The target was a eukaryotic hypervirulence-associated protein containing a TUDOR domain. Its binding site ran across several beta strands and neighbouring loops, and the binder was a helical miniprotein of 79 residues. All structures were computer models, and every effect on binding was predicted from those models rather than measured.

Target sequence: MGNPKEEKALEDKGIKPGDFVSTKYRGGTREGVVERIAKTPEEHPHPPKVIFTNQRGKEVAHNPSTLEKKAAAEEQDEEPDE

Starting binder, the first baseline: PTLLDVIRVIIQALRTAPRVIRRTIRRAIQQGPGNPAVVRSALRIIRRVILRNLEIIREAIRRYRRHVRRLREQGLIPQ

Predicted starting complex, target first:
């Protein structure tokens, strides 16, 4: 389906829609609330990608391996259930 | 950070959040608004976006207050 390294990172970190995520970047920080995860090449090249809107209002896609959850602990990591 | 800088941060946050919320609602409608899981996921995203925007605004104000205090301590503006 996609890059196995990134699939494992996504699963290990438990990144889901609704999580607050961030990445450190030279010249700043990109962060936002996850709106969706692109899992197929039709949705985004080189899946999986974590998609959120950055501080400038632009939709961006990042590899799960580069992201950290910034919300308090993962009790907000309740599964999207049902 | 000047007062104008704080206002710009707040305005940008207020522009971004409604766009994300509207997009999230539109996506939920497309996925089936009668599905409880779809609705719950959309509401989770909306809640998190609102809370994040509040924190962005609070941090901008905190940075401004810290900056003004520093100027007062340096004697660059009146107490």
């Amino acid at each position: 389906m996609g890059n196995p390294k990134e699939e494992k990172a996504l699963e290990d970190k438990g990144i889901k829609p609704g999580d607050f995520v961030s990445t450190k970047y030279r010249g700043g920080t990109r962060e936002g609330v996850v709106e969706r995860i692109a899992k197929t090449p039709e949705e985004h090249p080189h899946p999986p990608k974590v998609i959120f809107t950055n501080q400038r209002g632009k939709e961006v896609a990042h590899n799960p391996s580069t992201l950290e959850k910034k919300a308090a602990a993962e009790e907000q990591d309740e599964e999207p259930d049902e | 950070p000047t007062l104008l800088d704080v206002i710009r941060v707040i305005i940008q946050a207020l522009r971004t959040a409604p766009r994300v919320i509207r997009r999230t609602i539109r996506r939920a409608i497309q996925q089936g608004p009668g599905n409880p899981a779809v609705v719950r996921s959309a509401l989770r995203i909306i809640r998190r976006v609102i809370l994040r925007n509040l924190e962005i605004i609070r941090e901008a104000i905190r940075r401004y207050r810290r900056h003004v205090r520093r100027l007062r301590e340096q004697g660059l503006i009146p107490q």

The predicted change in binding for R40->E, R48->H and R52->A, all in the binder's second helix, was a large decrease. R40 had no steady partner, but R48 had hydrogen-bonded to the backbone of target G18, and R52 had rested on target F20 and V33. The mutant could not be placed reliably, and no single mutation could be blamed.

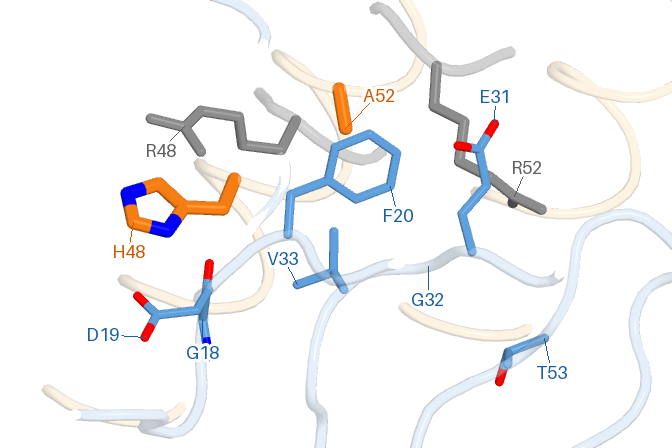
R48->H and R52->A near target G18, F20 and V33, with old side chains gray, new ones orange and target residues blue. Only one of the repeated predictions is pictured each time, with dashes for its possible hydrogen bonds; only those that persist from model to model count as bonds in the text.

Following I45->T, the target was expected to be bound far more weakly than by the baseline. This second-helix isoleucine had packed against target P17 and E35. Threonine is also branched but is smaller and polar, so it probably filled that space poorly.

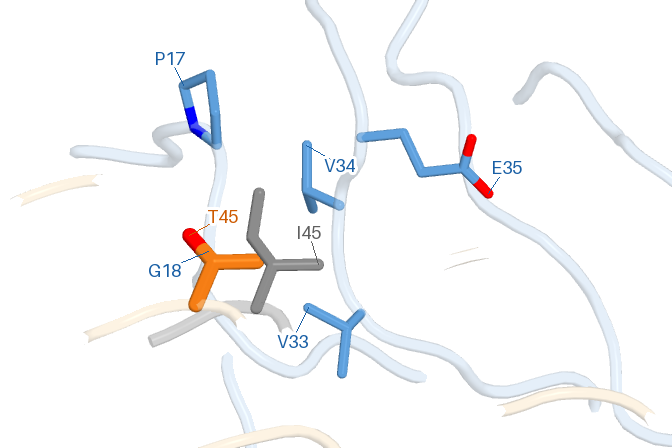
I45->T beside target P17 and E35.

V20->Q with I45->Y, compared with the baseline, was predicted to reduce affinity greatly. V20, in the first helix, had met target E35 and T53, while I45 reached E35 from the second. No dependable pose emerged; larger, more polar replacements may have crowded this region.

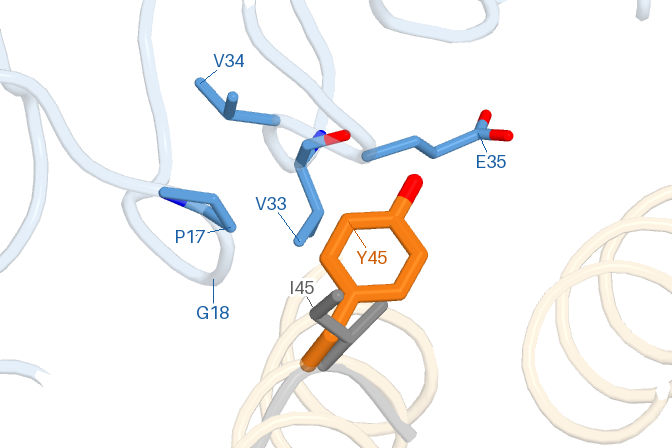
I45->Y, overlaid on the earlier pose, near target P17, V33 and E35.

On its own, R52->A pushed predicted binding sharply downward. Arginine's long aliphatic stem can serve as a hydrophobic surface, and alanine was presumably too short to cover target F20 and V33 in its place.

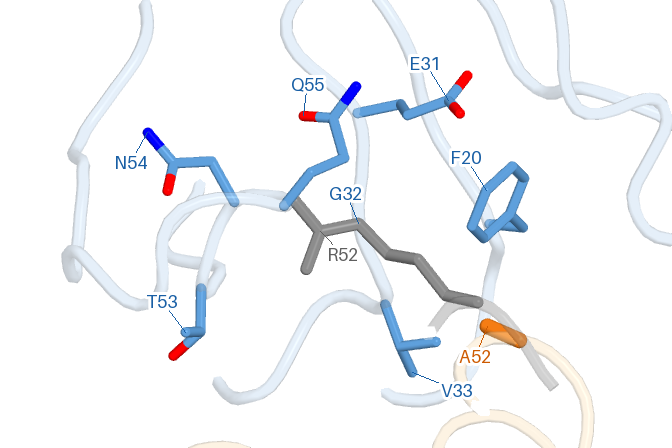
R52->A facing target F20 and V33.

The modelled interface after R48->W was much less stable. Arginine had lain against target G18 and V33 while bonding to the G18 backbone. A rigid, bulky indole may have been unable to fit so close to the main chain.

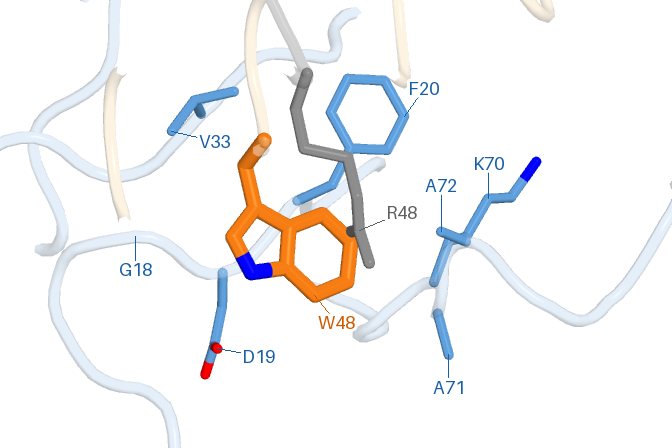
R48->W near target G18, F20 and V33.

For Q12->K, R40->M and R44->S together, the computed effect was a decrease in binding. First-helix Q12 had touched target Q55, while second-helix R44 had bonded to the backbone of target P17 and formed a salt bridge with target D19. Serine could not supply that charge, a plausible but unisolated cause.

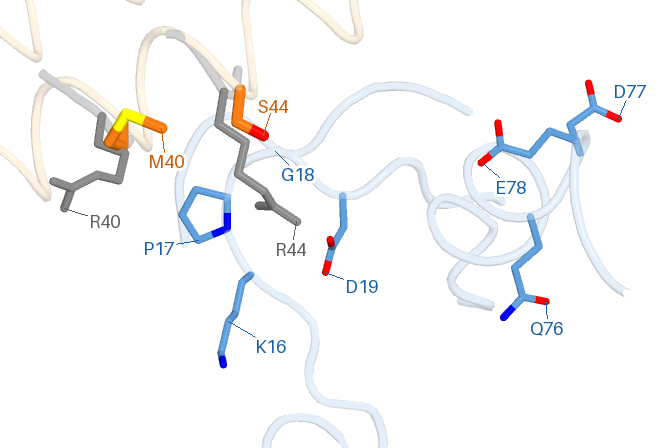
R44->S and R40->M near target P17, G18 and D19.

With R23->I and S41->E, the target was predicted to be held far less well. S41 in the second helix had only grazed target P17, whereas R23 in the first had paired with target E35 and hydrogen-bonded to target T53. Isoleucine could make neither polar interaction, which may explain the loss.

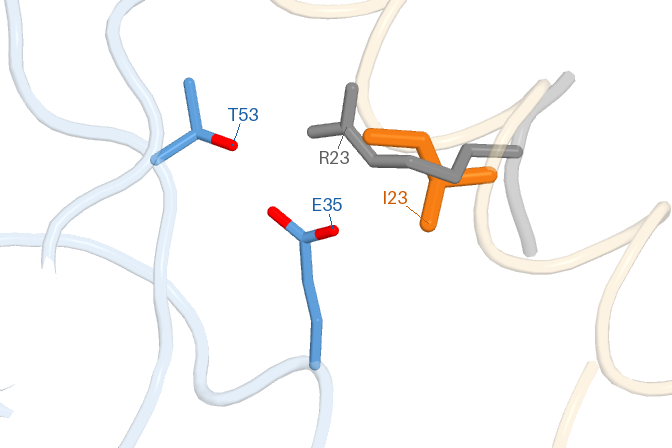
R23->I, overlaid on the earlier pose, beside target E35 and T53.

Relative to the baseline, R23->K with V49->W was predicted to lower affinity steeply. Lysine retained the charge that suited target E35 but lacked arginine's broad hydrogen-bonding head, and tryptophan replaced a compact second-helix residue seated on target V33. Either change might have spoiled the fit.

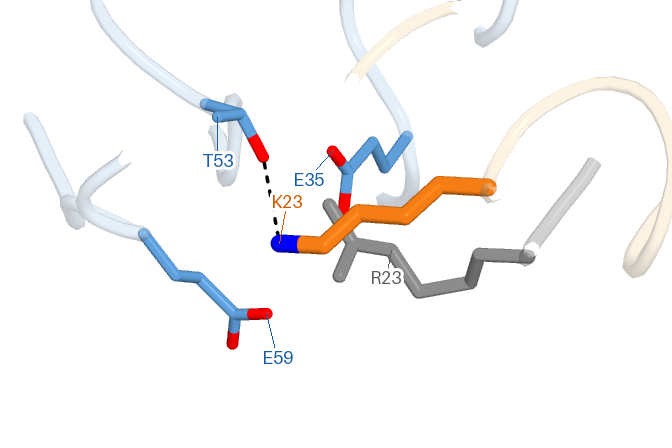
R23->K near target E35, T53 and E59.

Together, R40->K, I45->L and R48->V drove computed binding far down. Leucine altered the shape presented to target P17 and E35, and valine had no side-chain donor for the backbone of target G18. The pose was too uncertain to distinguish these explanations.

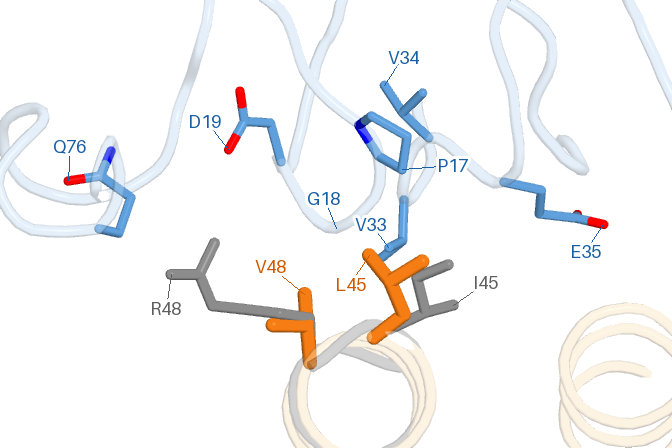
R48->V and I45->L, overlaid on the earlier pose, near target P17, G18 and E35.

After R19->K, R27->P and R52->K, the interface was predicted to be far less stable. In the first helix, R19 had brushed target G57, and R27 had leaned on target R36 despite their like charges. Proline removed that repulsion but may have distorted the helix, while lysine may have covered target F20 and V33 less well than R52.

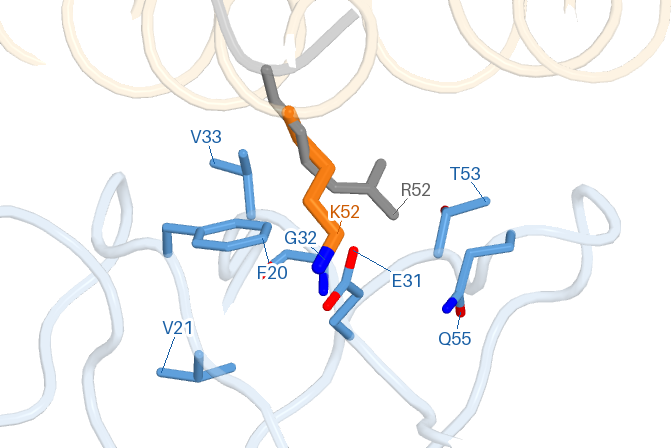
R52->K, overlaid on the earlier pose, near target F20, E31 and V33.

The predicted result of R19->L with R52->T was a decrease in binding. The binder shifted, with L19 lying against target G57. T52 bonded to the backbone of target G18 and touched target F20 and A72, but lacked arginine's contact with target V33. The new contacts apparently did not compensate for the old arrangement.

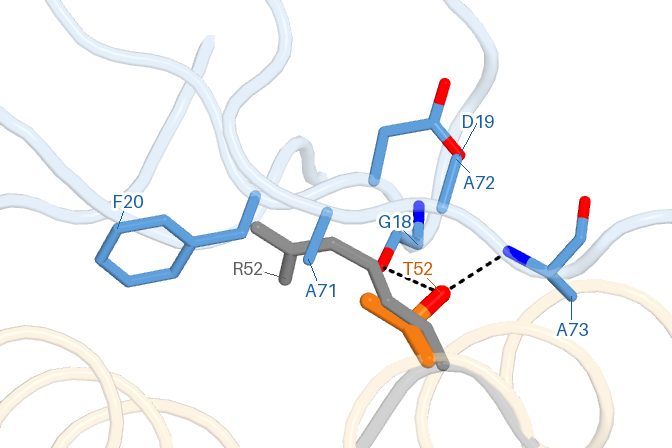
R52->T near target G18, F20 and A72, with the old binder overlaid on the new pose.

Following R40->N, the target was expected to be bound about as well as by the baseline. Neither side chain made a lasting contact, suggesting a position peripheral to recognition. The starting design remained the baseline.

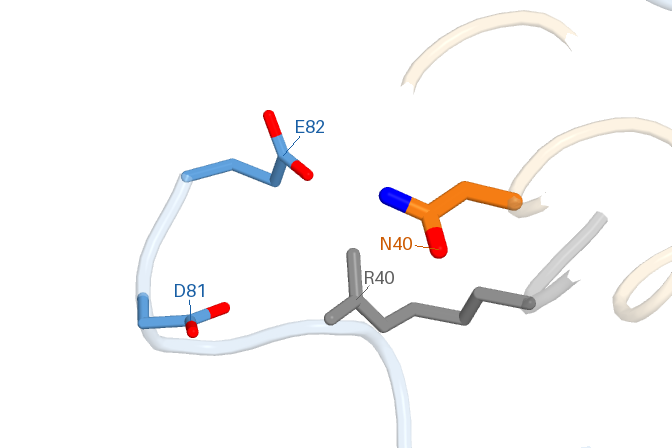
R40->N with target D81 and E82.

R48->N, compared with the baseline, was predicted to enhance affinity. Asparagine kept both the packing and the backbone hydrogen bond at target G18, although it did not reach target V33 in this model. Glycine leaves its backbone accessible, and a short amide may have engaged it with less loss of flexibility than arginine. This mutant became the baseline.

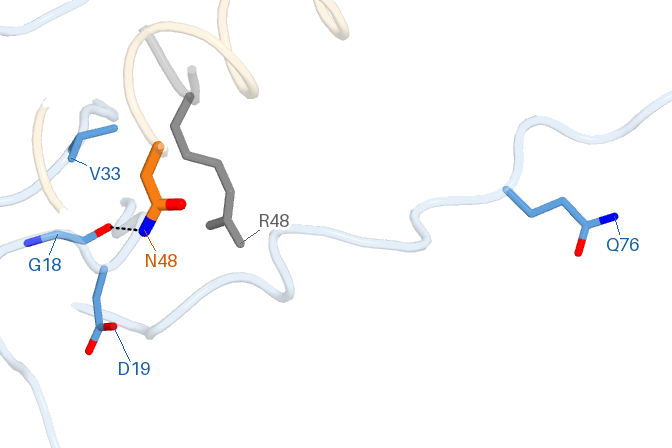
R48->N beside target G18, D19 and V33.

R66->V left predicted binding essentially where it was. Far along the second helix, arginine had only skimmed target P80, and valine found no regular partner, so little seemed to be at stake. The mutation was not retained.

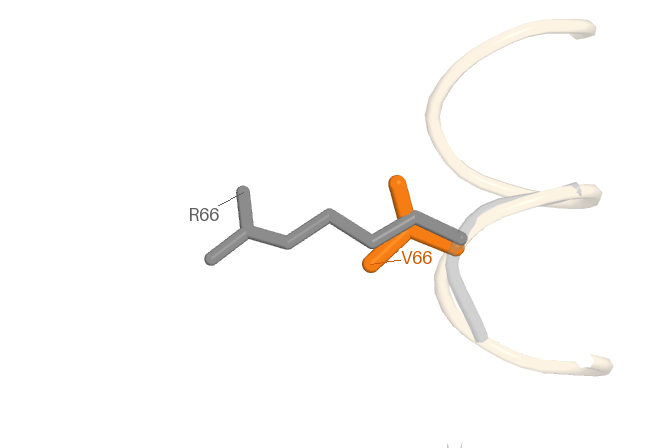
R66->V, with the old binder overlaid on the new pose and no target residue close enough to draw.

The modelled interface after R44->M was less stable. Methionine made only glancing contact with target P17 and G18, giving up the hydrogen bond to the P17 backbone and the salt bridge to target D19. Binder R19 also lost a bond to the backbone of target G57. Length without a charged donor group appeared insufficient here.

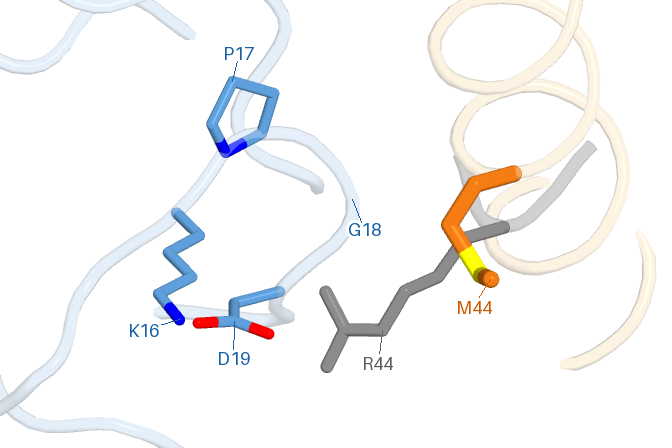
R44->M near target P17, G18 and D19.

The computed change in binding for R52->M with E59->R was an increase. In the baseline, R52 had touched target F20 and paired with target E31, but lay near the like charge of target K70. Methionine covered target F20, G32 and V33, while the new R59, replacing an unengaged second-helix glutamate, took over the salt bridge to E31. Binder T16 also gained contact with target G57. Dividing packing and charge pairing between two residues plausibly helped, and both mutations entered the baseline.

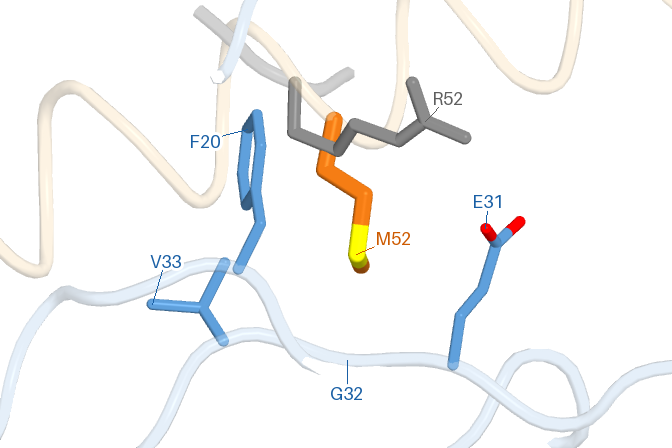
R52->M facing target F20, G32 and V33.

Following S41->N, E55->D and R59->P, the target was expected to be bound far more weakly. N41 lost serine's light touch on target P17, D55 merely grazed target A73, and proline removed the salt bridge to target E31 and may have disturbed the second helix. Elsewhere, binder Q12 let go of target R56, and binder T16 exchanged its contact with target G57 for a bond to the backbone of target Q55.

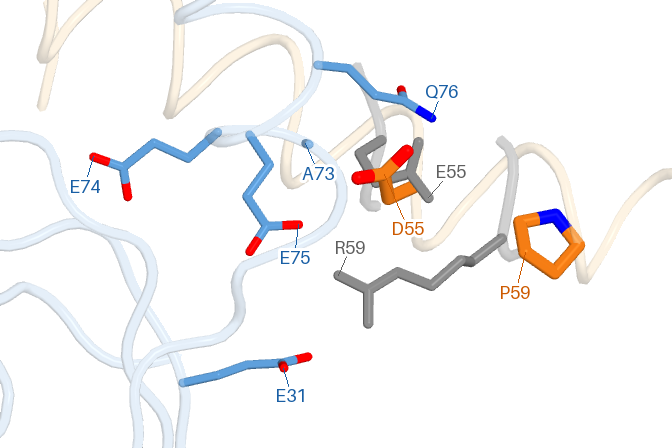
E55->D and R59->P near target E31, A73 and E74.

Against the same baseline, R19->A with M52->G was predicted to reduce affinity severely. Alanine lost the hydrogen bond to the backbone of target G57, and glycine kept only a trace of contact with target F20 where methionine had also covered G32 and V33. Either loss could have contributed, as could glycine's low helix propensity.

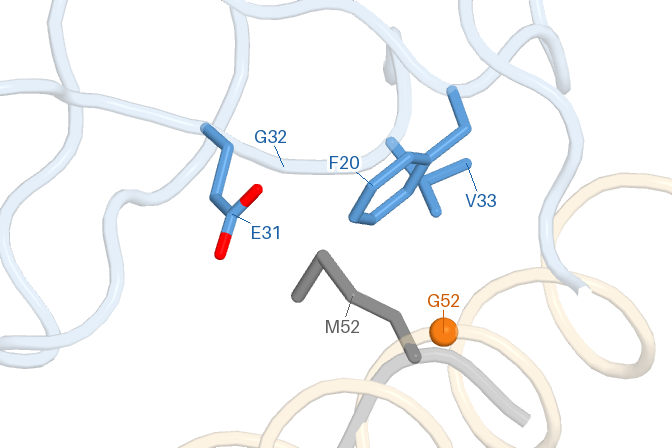
M52->G opposite target F20, G32 and V33.

In combination, S41->E, M52->F and E55->A pushed predicted binding upward. Phenylalanine left target F20 but spread across target E31, G32, V33, N54 and Q55. E41 met target P17 more fully than serine had, and A55, replacing a glutamate without a steady partner, settled against target A73 and E74. Binder I56 reached target Q55, and new salt bridges joined binder R23 to target E59 and binder R58 to target E74. Broader packing and less negative charge near an acidic loop may both have helped. All three mutations were kept.

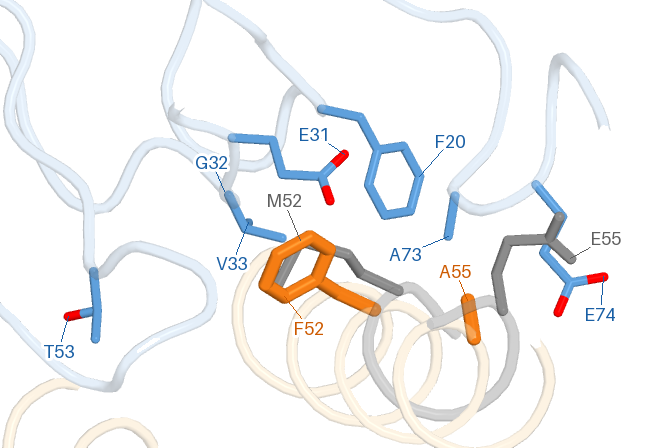
M52->F and E55->A near target G32, V33, A73 and E74.

That mutant was the best design overall and was predicted to bind far better than the start, with a confidently modelled interface. Its net mutations were S41->E, R48->N, R52->F, E55->A and E59->R.

Final binder: PTLLDVIRVIIQALRTAPRVIRRTIRRAIQQGPGNPAVVREALRIIRNVILFNLAIIRRAIRRYRRHVRRLREQGLIPQ

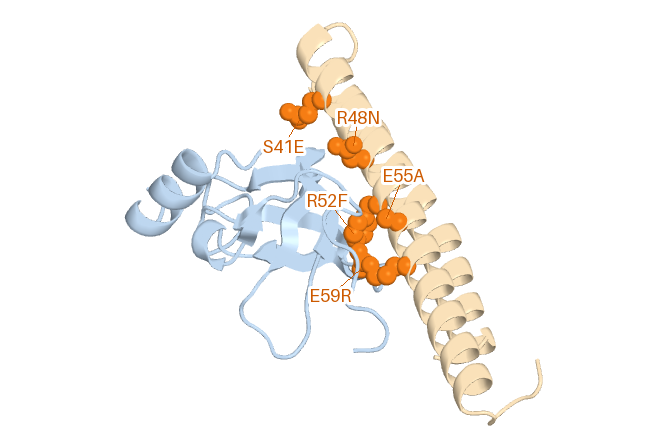
The final complex, with the target pale blue, the binder pale orange and side chains that differ from the start as orange spheres.

The predictions favored a binder that covered the strand surface around target V33 and surrounded it with polar interactions. Binder position 52 did best with a large hydrophobic side chain, methionine or phenylalanine, although each arrived with other mutations. Isoleucine was preferred at 45, alongside compact valines at 20 and 49. The backbone of target P17 and G18 suited hydrogen-bond donors of different reach: arginine at 44, which also paired with target D19, and asparagine at 48. In the best model, binder arginines at 23, 58, 59 and 62 met further acidic groups, while binder Q12 and R19 held the backbone of target R56 and G57. Positions 40 and 66 tolerated the single mutations tried. The predictions argued against a small residue at 52, threonine at 45, tryptophan at 48 and loss of the charged donor at 44, and, less directly, against proline within either helix.